A phenylalanine sits among the helices at this binding site on RaiA, an archaeal ribosome-associated translation inhibitor, with valines, a methionine and several charged residues for company. Facing it is an 81-residue helical minibinder. All the structures and binding effects described here are computed, and none has been measured.

Target sequence: MADKDDILLGGNIQLAGFARIDGASMEVVRKVVGTFSQKVGRHGLFEGLKVTLKEVHKREKSELYEIHAHLFGKGHKFNASAMGRNLFMALDDALKRVEREAEHVLAKFK

Starting binder: MDEEEEEFEEFEELIKYLSPKKRRAFKKLLRVMKRQYREARSKPGPTEEDKRQMRVMLRILKEFKEDVKEDLRREAEEEEQ

The binder meets the target with its second and third helices. Each variant is compared with the parent, meaning the best design up to that point.

What happens with R52→K, in the binder's third helix?

Prediction: The swap is computed to be unfavorable. Arginine forms a salt bridge with target D93, while the shorter lysine rests against target M89 without making that bridge. Binder K28 also loses its bridge to target D22, so the cost may not be purely local.

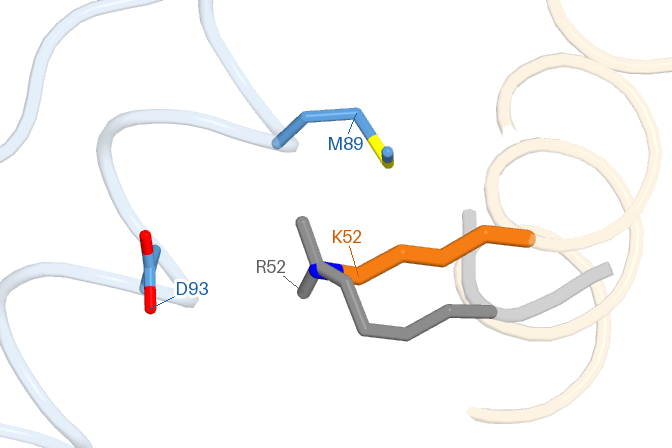
R52→K beside target M89 and D93, with the old side chain in gray, the new one in orange and target residues in blue. Throughout, dashed lines are the polar contacts of just the one model drawn; the text goes by what most predictions agree on, which may be fewer bonds.

How do E63→A and D67→S fare, further along that helix?

Prediction: Together they are computed to be strongly unfavorable, and the binder cannot be placed reliably. In the parent, E63 only grazes target K31 and T35, but D67 forms a salt bridge with K31. Losing that charge pair is a plausible cause, though the swaps cannot be separated here.

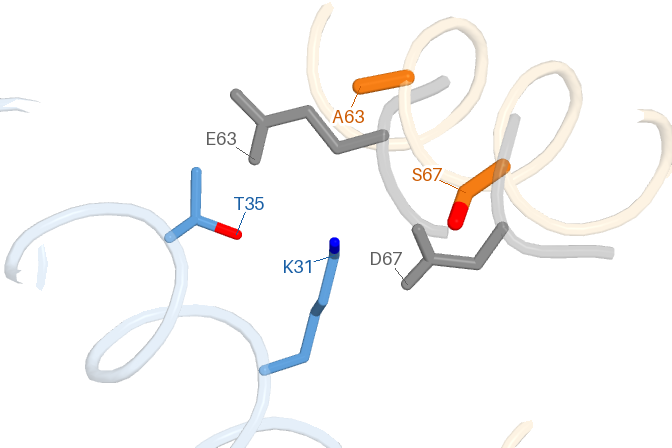
E63→A and D67→S, laid onto the parent's pose, near target K31 and T35.

What about K28→N, in the second helix, with D67→W?

Prediction: The computed effect is very unfavorable, and the pose is uncertain. Binder K28 had a salt bridge to target D22 and a hydrogen bond to target S25, while D67 paired with target K31. Both replacements are uncharged, and either could be responsible.

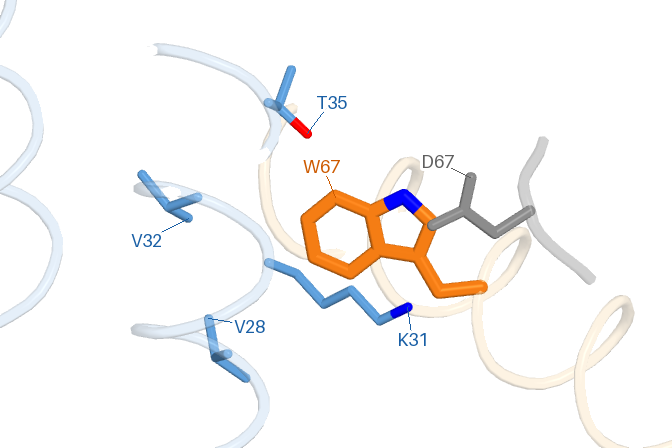
D67→W near target V28, K31, V32 and T35.

What does V32→L do in the binder's second helix?

Prediction: This swap is computed to be favorable. Valine hardly reaches target N86 and F88, whereas leucine settles against F88, A24 and S25. Its extra length probably fills space along this largely nonpolar surface. Binder Q36 also gains contact with F88, although K28 gives up its bridge to target D22. This variant becomes the parent.

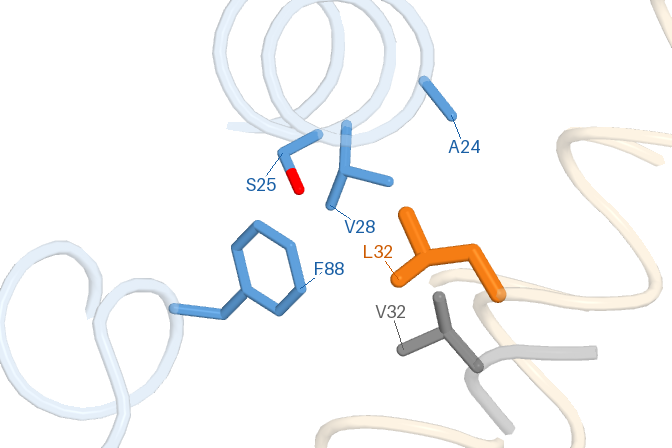
V32→L, with the old binder laid onto the new pose, near target A24, S25, V28 and F88.

How does the third helix take F64→M?

Prediction: Methionine is computed to be strongly unfavorable. It keeps the ring's contacts with target V28 and K31 and adds E27, while binder L32 loses target A24. Those changes hardly explain so large a drop. Perhaps a flat, rigid ring fits here better than a flexible chain.

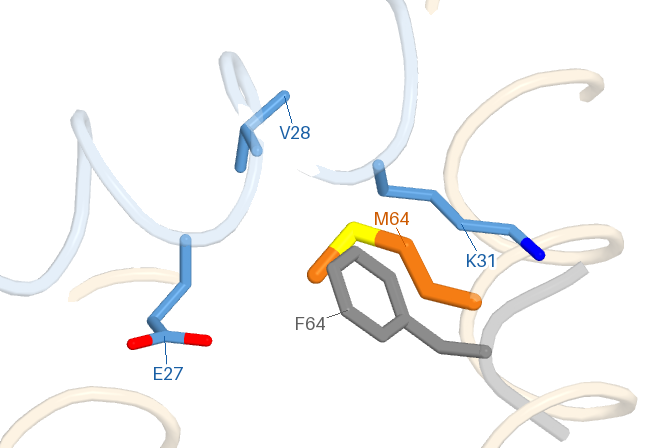
F64→M beside target E27, V28 and K31.

What follows from R52→H with Q53→M?

Prediction: The pair is computed to be unfavorable. Histidine stays against target M89 but trades the salt bridge to target D93 for a hydrogen bond. M53 retains glutamine's contact with M89 and adds target N86. The lost charge pairing may outweigh that gain, but neither swap is tested alone.

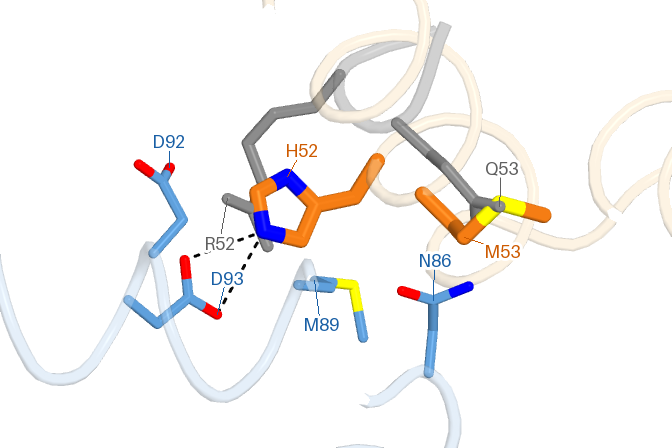
R52→H and Q53→M near target N86, M89, D92 and D93.

And R52→K combined with E63→M?

Prediction: This combination is computed to be favorable. Here lysine keeps the bridge to target D93, without arginine's close approach to the like-charged target K96. Glutamate at 63 touched only target K31, while methionine extends across K31, V32 and T35, a surface suited to a long nonpolar chain. R52→K alone hurt an earlier parent, which points toward methionine without proving it. Both swaps carry forward into the new parent.

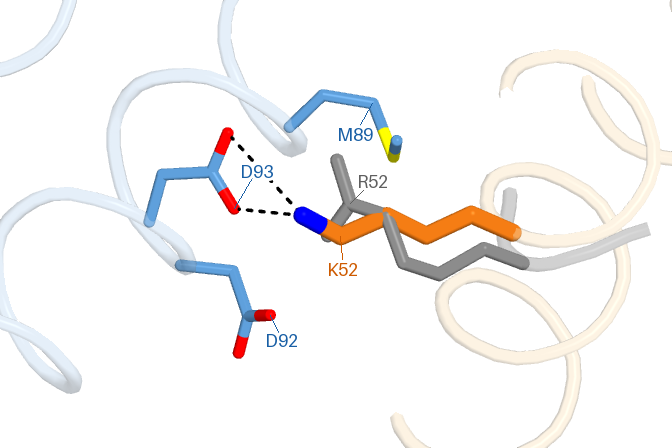
R52→K near target M89, D92 and D93.

What does M63→A do to this parent?

Prediction: A large unfavorable change is computed. Alanine still touches target K31 but falls short of target V32 and T35, and binder M33 loses target V28. This single swap suggests that methionine's reach matters.

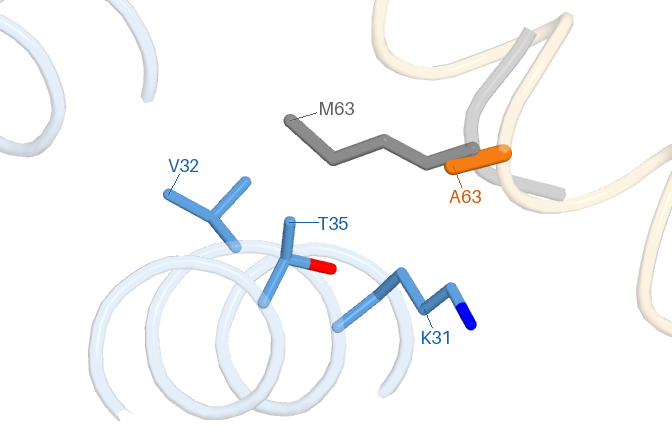
M63→A facing target K31, V32 and T35.

What comes of Q36→F in the second helix?

Prediction: The swap is computed to be roughly neutral. Glutamine's hydrogen bond to target N86 disappears, while contact with target F88 remains. The ring may make up for the missing bond, but the parent is kept.

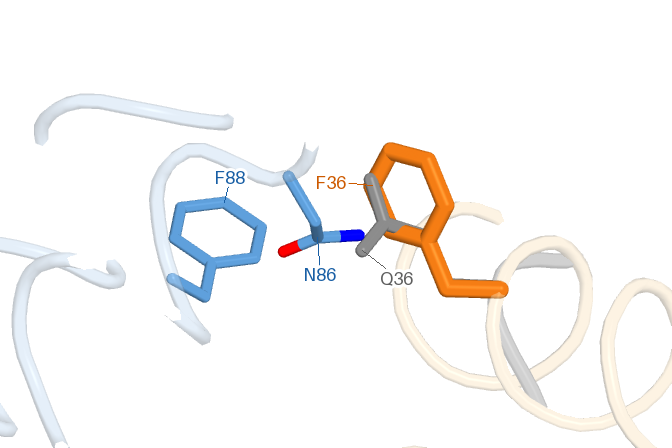
Q36→F beside target N86 and F88.

How does D67→A fare?

Prediction: It is computed to be highly unfavorable, leaving no dependable pose. Alanine cannot form aspartate's salt bridge with target K31. With nothing else changed, this is the clearest sign that the charge pair helps anchor the binder.

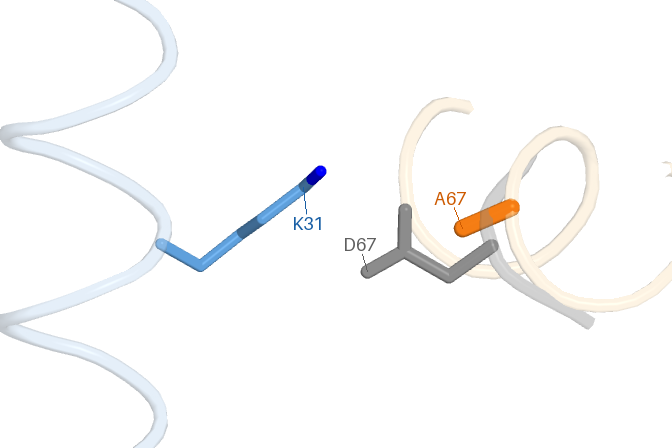
D67→A, laid onto the parent's pose, opposite target K31.

Next door to M63, what does F64→D do?

Prediction: Aspartate is computed to be very unfavorable, and the binder's placement becomes unclear. The ring lay against target V28 and K31. A short acid probably covers the valine poorly, and it would bring negative charge near target E27.

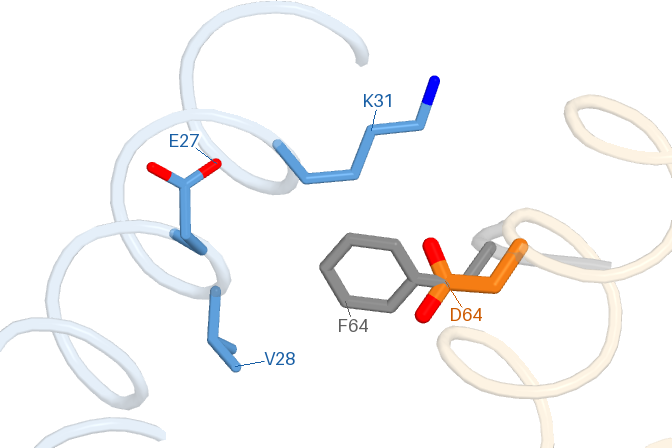
F64→D, laid onto the parent's pose, near target E27, V28 and K31.

What about F64→M in the current parent?

Prediction: The computed result is again strongly unfavorable. This time methionine touches target K31 but loses V28, and binder M33 and M57 lose target V28 and M89, respectively. Being nonpolar is apparently not enough at this position.

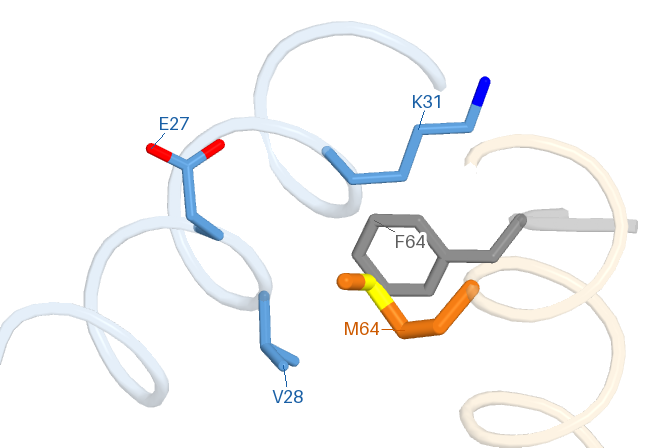
F64→M in this parent, beside target E27, V28 and K31.

What happens when L29→M, in the second helix, accompanies M63→E?

Prediction: These swaps are computed to be very unfavorable. Position 29 shifts from target A24 to V28, while glutamate at 63 loses target V32 and only brushes K31 and T35. That echoes M63→A, though L29→M may share the blame.

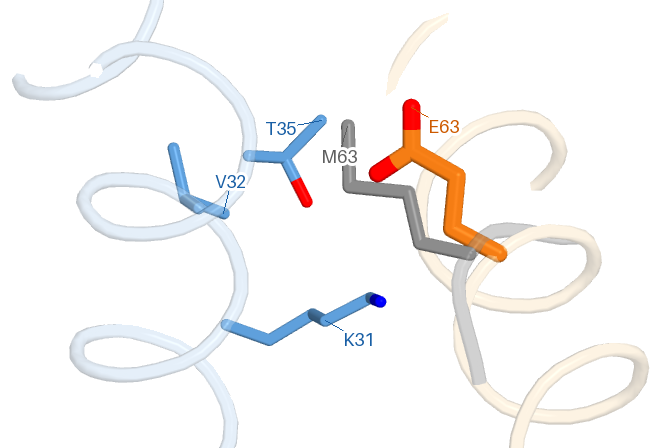
M63→E near target K31, V32 and T35.

How does V56→K play out in the third helix?

Prediction: Lysine is computed to be strongly unfavorable, and no convincing pose emerges. Valine nestles against target M89 and D92. The nearby acids might seem to invite a positive charge, but this spot probably suits a compact nonpolar side chain better.

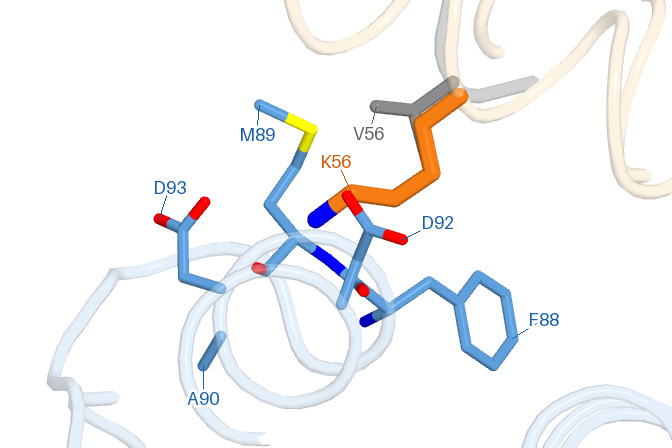
V56→K, laid onto the parent's pose, near target F88, M89, A90, D92 and D93.

What is the effect of Q36→M with F64→Y?

Prediction: The pair is computed to be unfavorable. Methionine gives up glutamine's hydrogen bond to target N86 and its contact with F88. Tyrosine bonds to the backbone of target E27 and still touches K31, but leaves V28. Binder K28 regains its links to target D22 and S25, while nonpolar contacts with target A24 are lost.

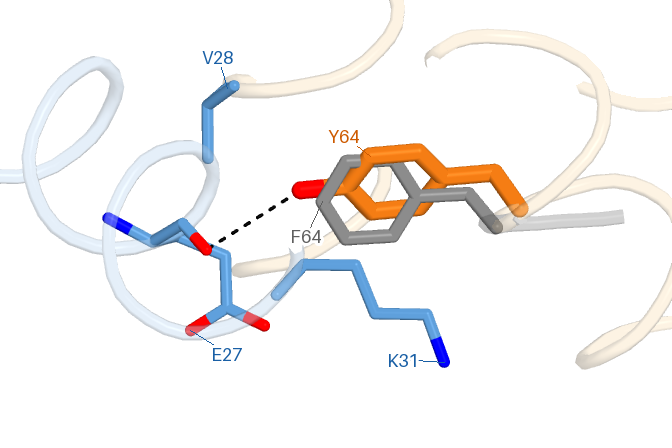
F64→Y beside target E27, V28 and K31.

What does L32→F do in the second helix?

Prediction: The larger side chain is computed to be highly unfavorable. It keeps target A24 and F88 and adds S25 and V28, but binder L29, M33 and M57 lose target A24, V28 and M89, respectively. The ring may prop the surfaces apart, which would make leucine a happy medium between valine and phenylalanine.

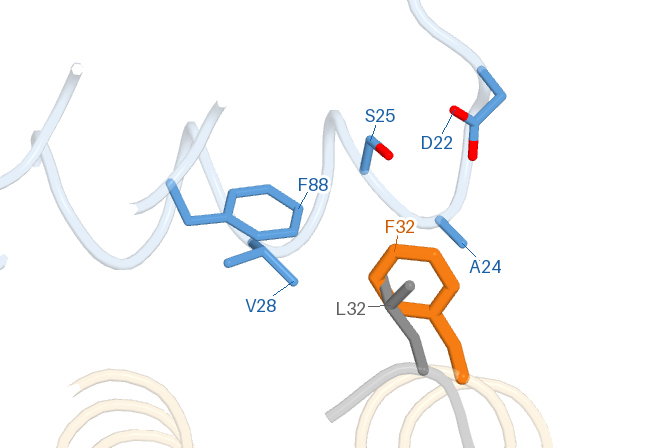
L32→F near target D22, A24, S25, V28 and F88.

And F64→Y on its own?

Prediction: This is computed to be strongly unfavorable, more so than with Q36→M alongside. Tyrosine keeps target V28 and K31 and hydrogen-bonds to the backbone of E27, yet binder L29 and M57 lose target A24 and M89. Accommodating the hydroxyl may shift the binder, though the contacts do not fully explain the penalty.

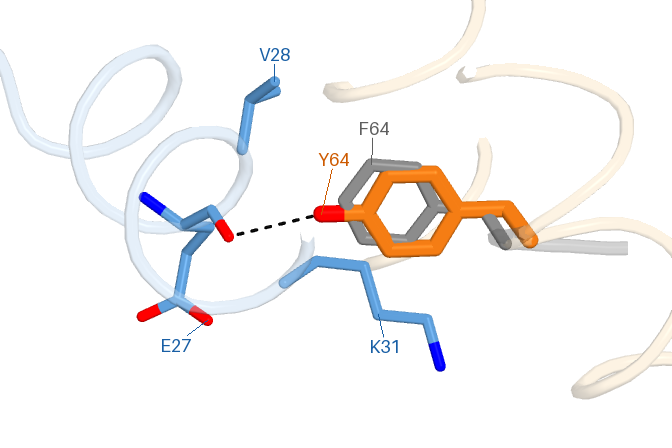
F64→Y as a single swap, near target E27, V28 and K31.

What does L29→I change?

Prediction: Isoleucine is computed to be favorable. Both side chains touch target A24, so the contacts offer no explanation, though the different branching may give a closer fit. This variant becomes the parent.

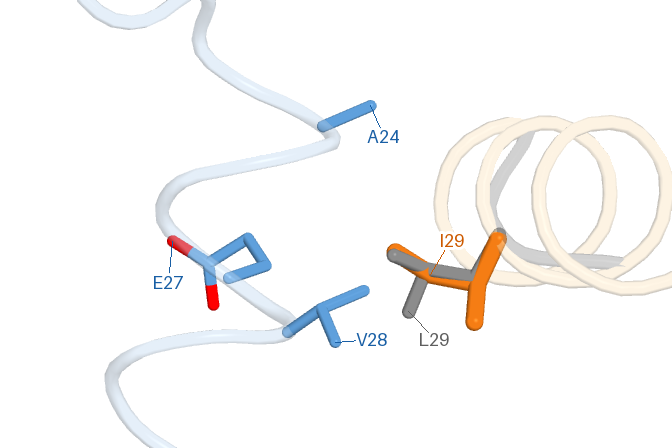
L29→I near target A24, E27 and V28.

What about Q36→N with E79→G?

Prediction: Little change is computed. Asparagine preserves the hydrogen bond to target N86 and the contact with F88. Position 79, near the binder's tail, has no lasting contact with the target either way. The parent is kept.

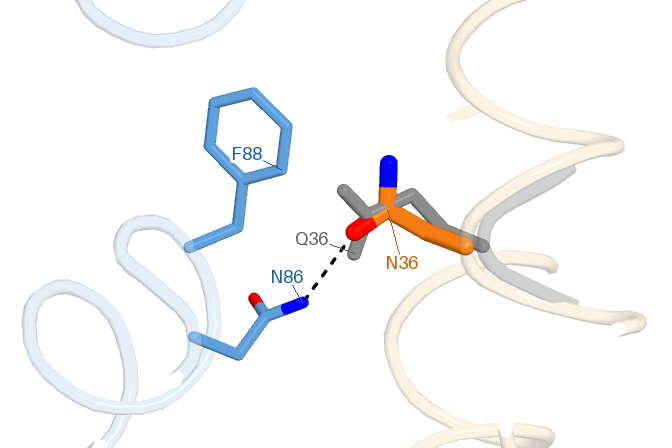
Q36→N beside target N86 and F88.

The best design overall carries L29→I, V32→L, R52→K and E63→M. It has a confidently modelled interface and is predicted to bind far better than the starting binder.

Final binder: MDEEEEEFEEFEELIKYLSPKKRRAFKKILRLMKRQYREARSKPGPTEEDKKQMRVMLRILKMFKEDVKEDLRREAEEEEQ

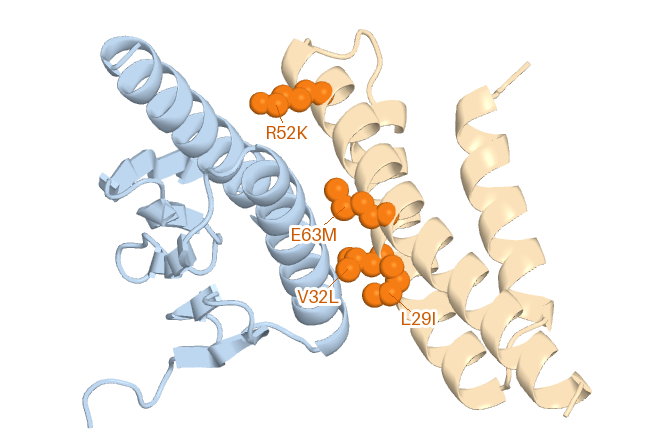
The final complex, with the target in pale blue, the binder in pale orange and side chains that differ from the start as orange spheres.

For this target, the predictions favor a closely fitted nonpolar core flanked by charge pairs. On the binder's second helix, that means isoleucine at 29 against target A24 and leucine at 32 against target A24 and F88. On the third, it means a compact valine at 56 against target M89, a long methionine at 63 across target K31, V32 and T35, and phenylalanine at 64 over target V28. Binder M33, M57 and I60 complete the core, though no variant tests them.

At the edges, the predictions favor aspartate at 67 to pair with target K31, and a positive side chain at 52 that reaches target D93. Binder R59 makes a further, untested bridge to target D92. Position 36 is more forgiving, accepting glutamine, asparagine or phenylalanine.

The changes to avoid are removing the acid at 67, shortening 63, putting lysine at 56, enlarging 32 to a ring, and replacing F64, even with tyrosine. Extra contacts at one position are no guarantee of a predicted gain, especially when other residues lose theirs.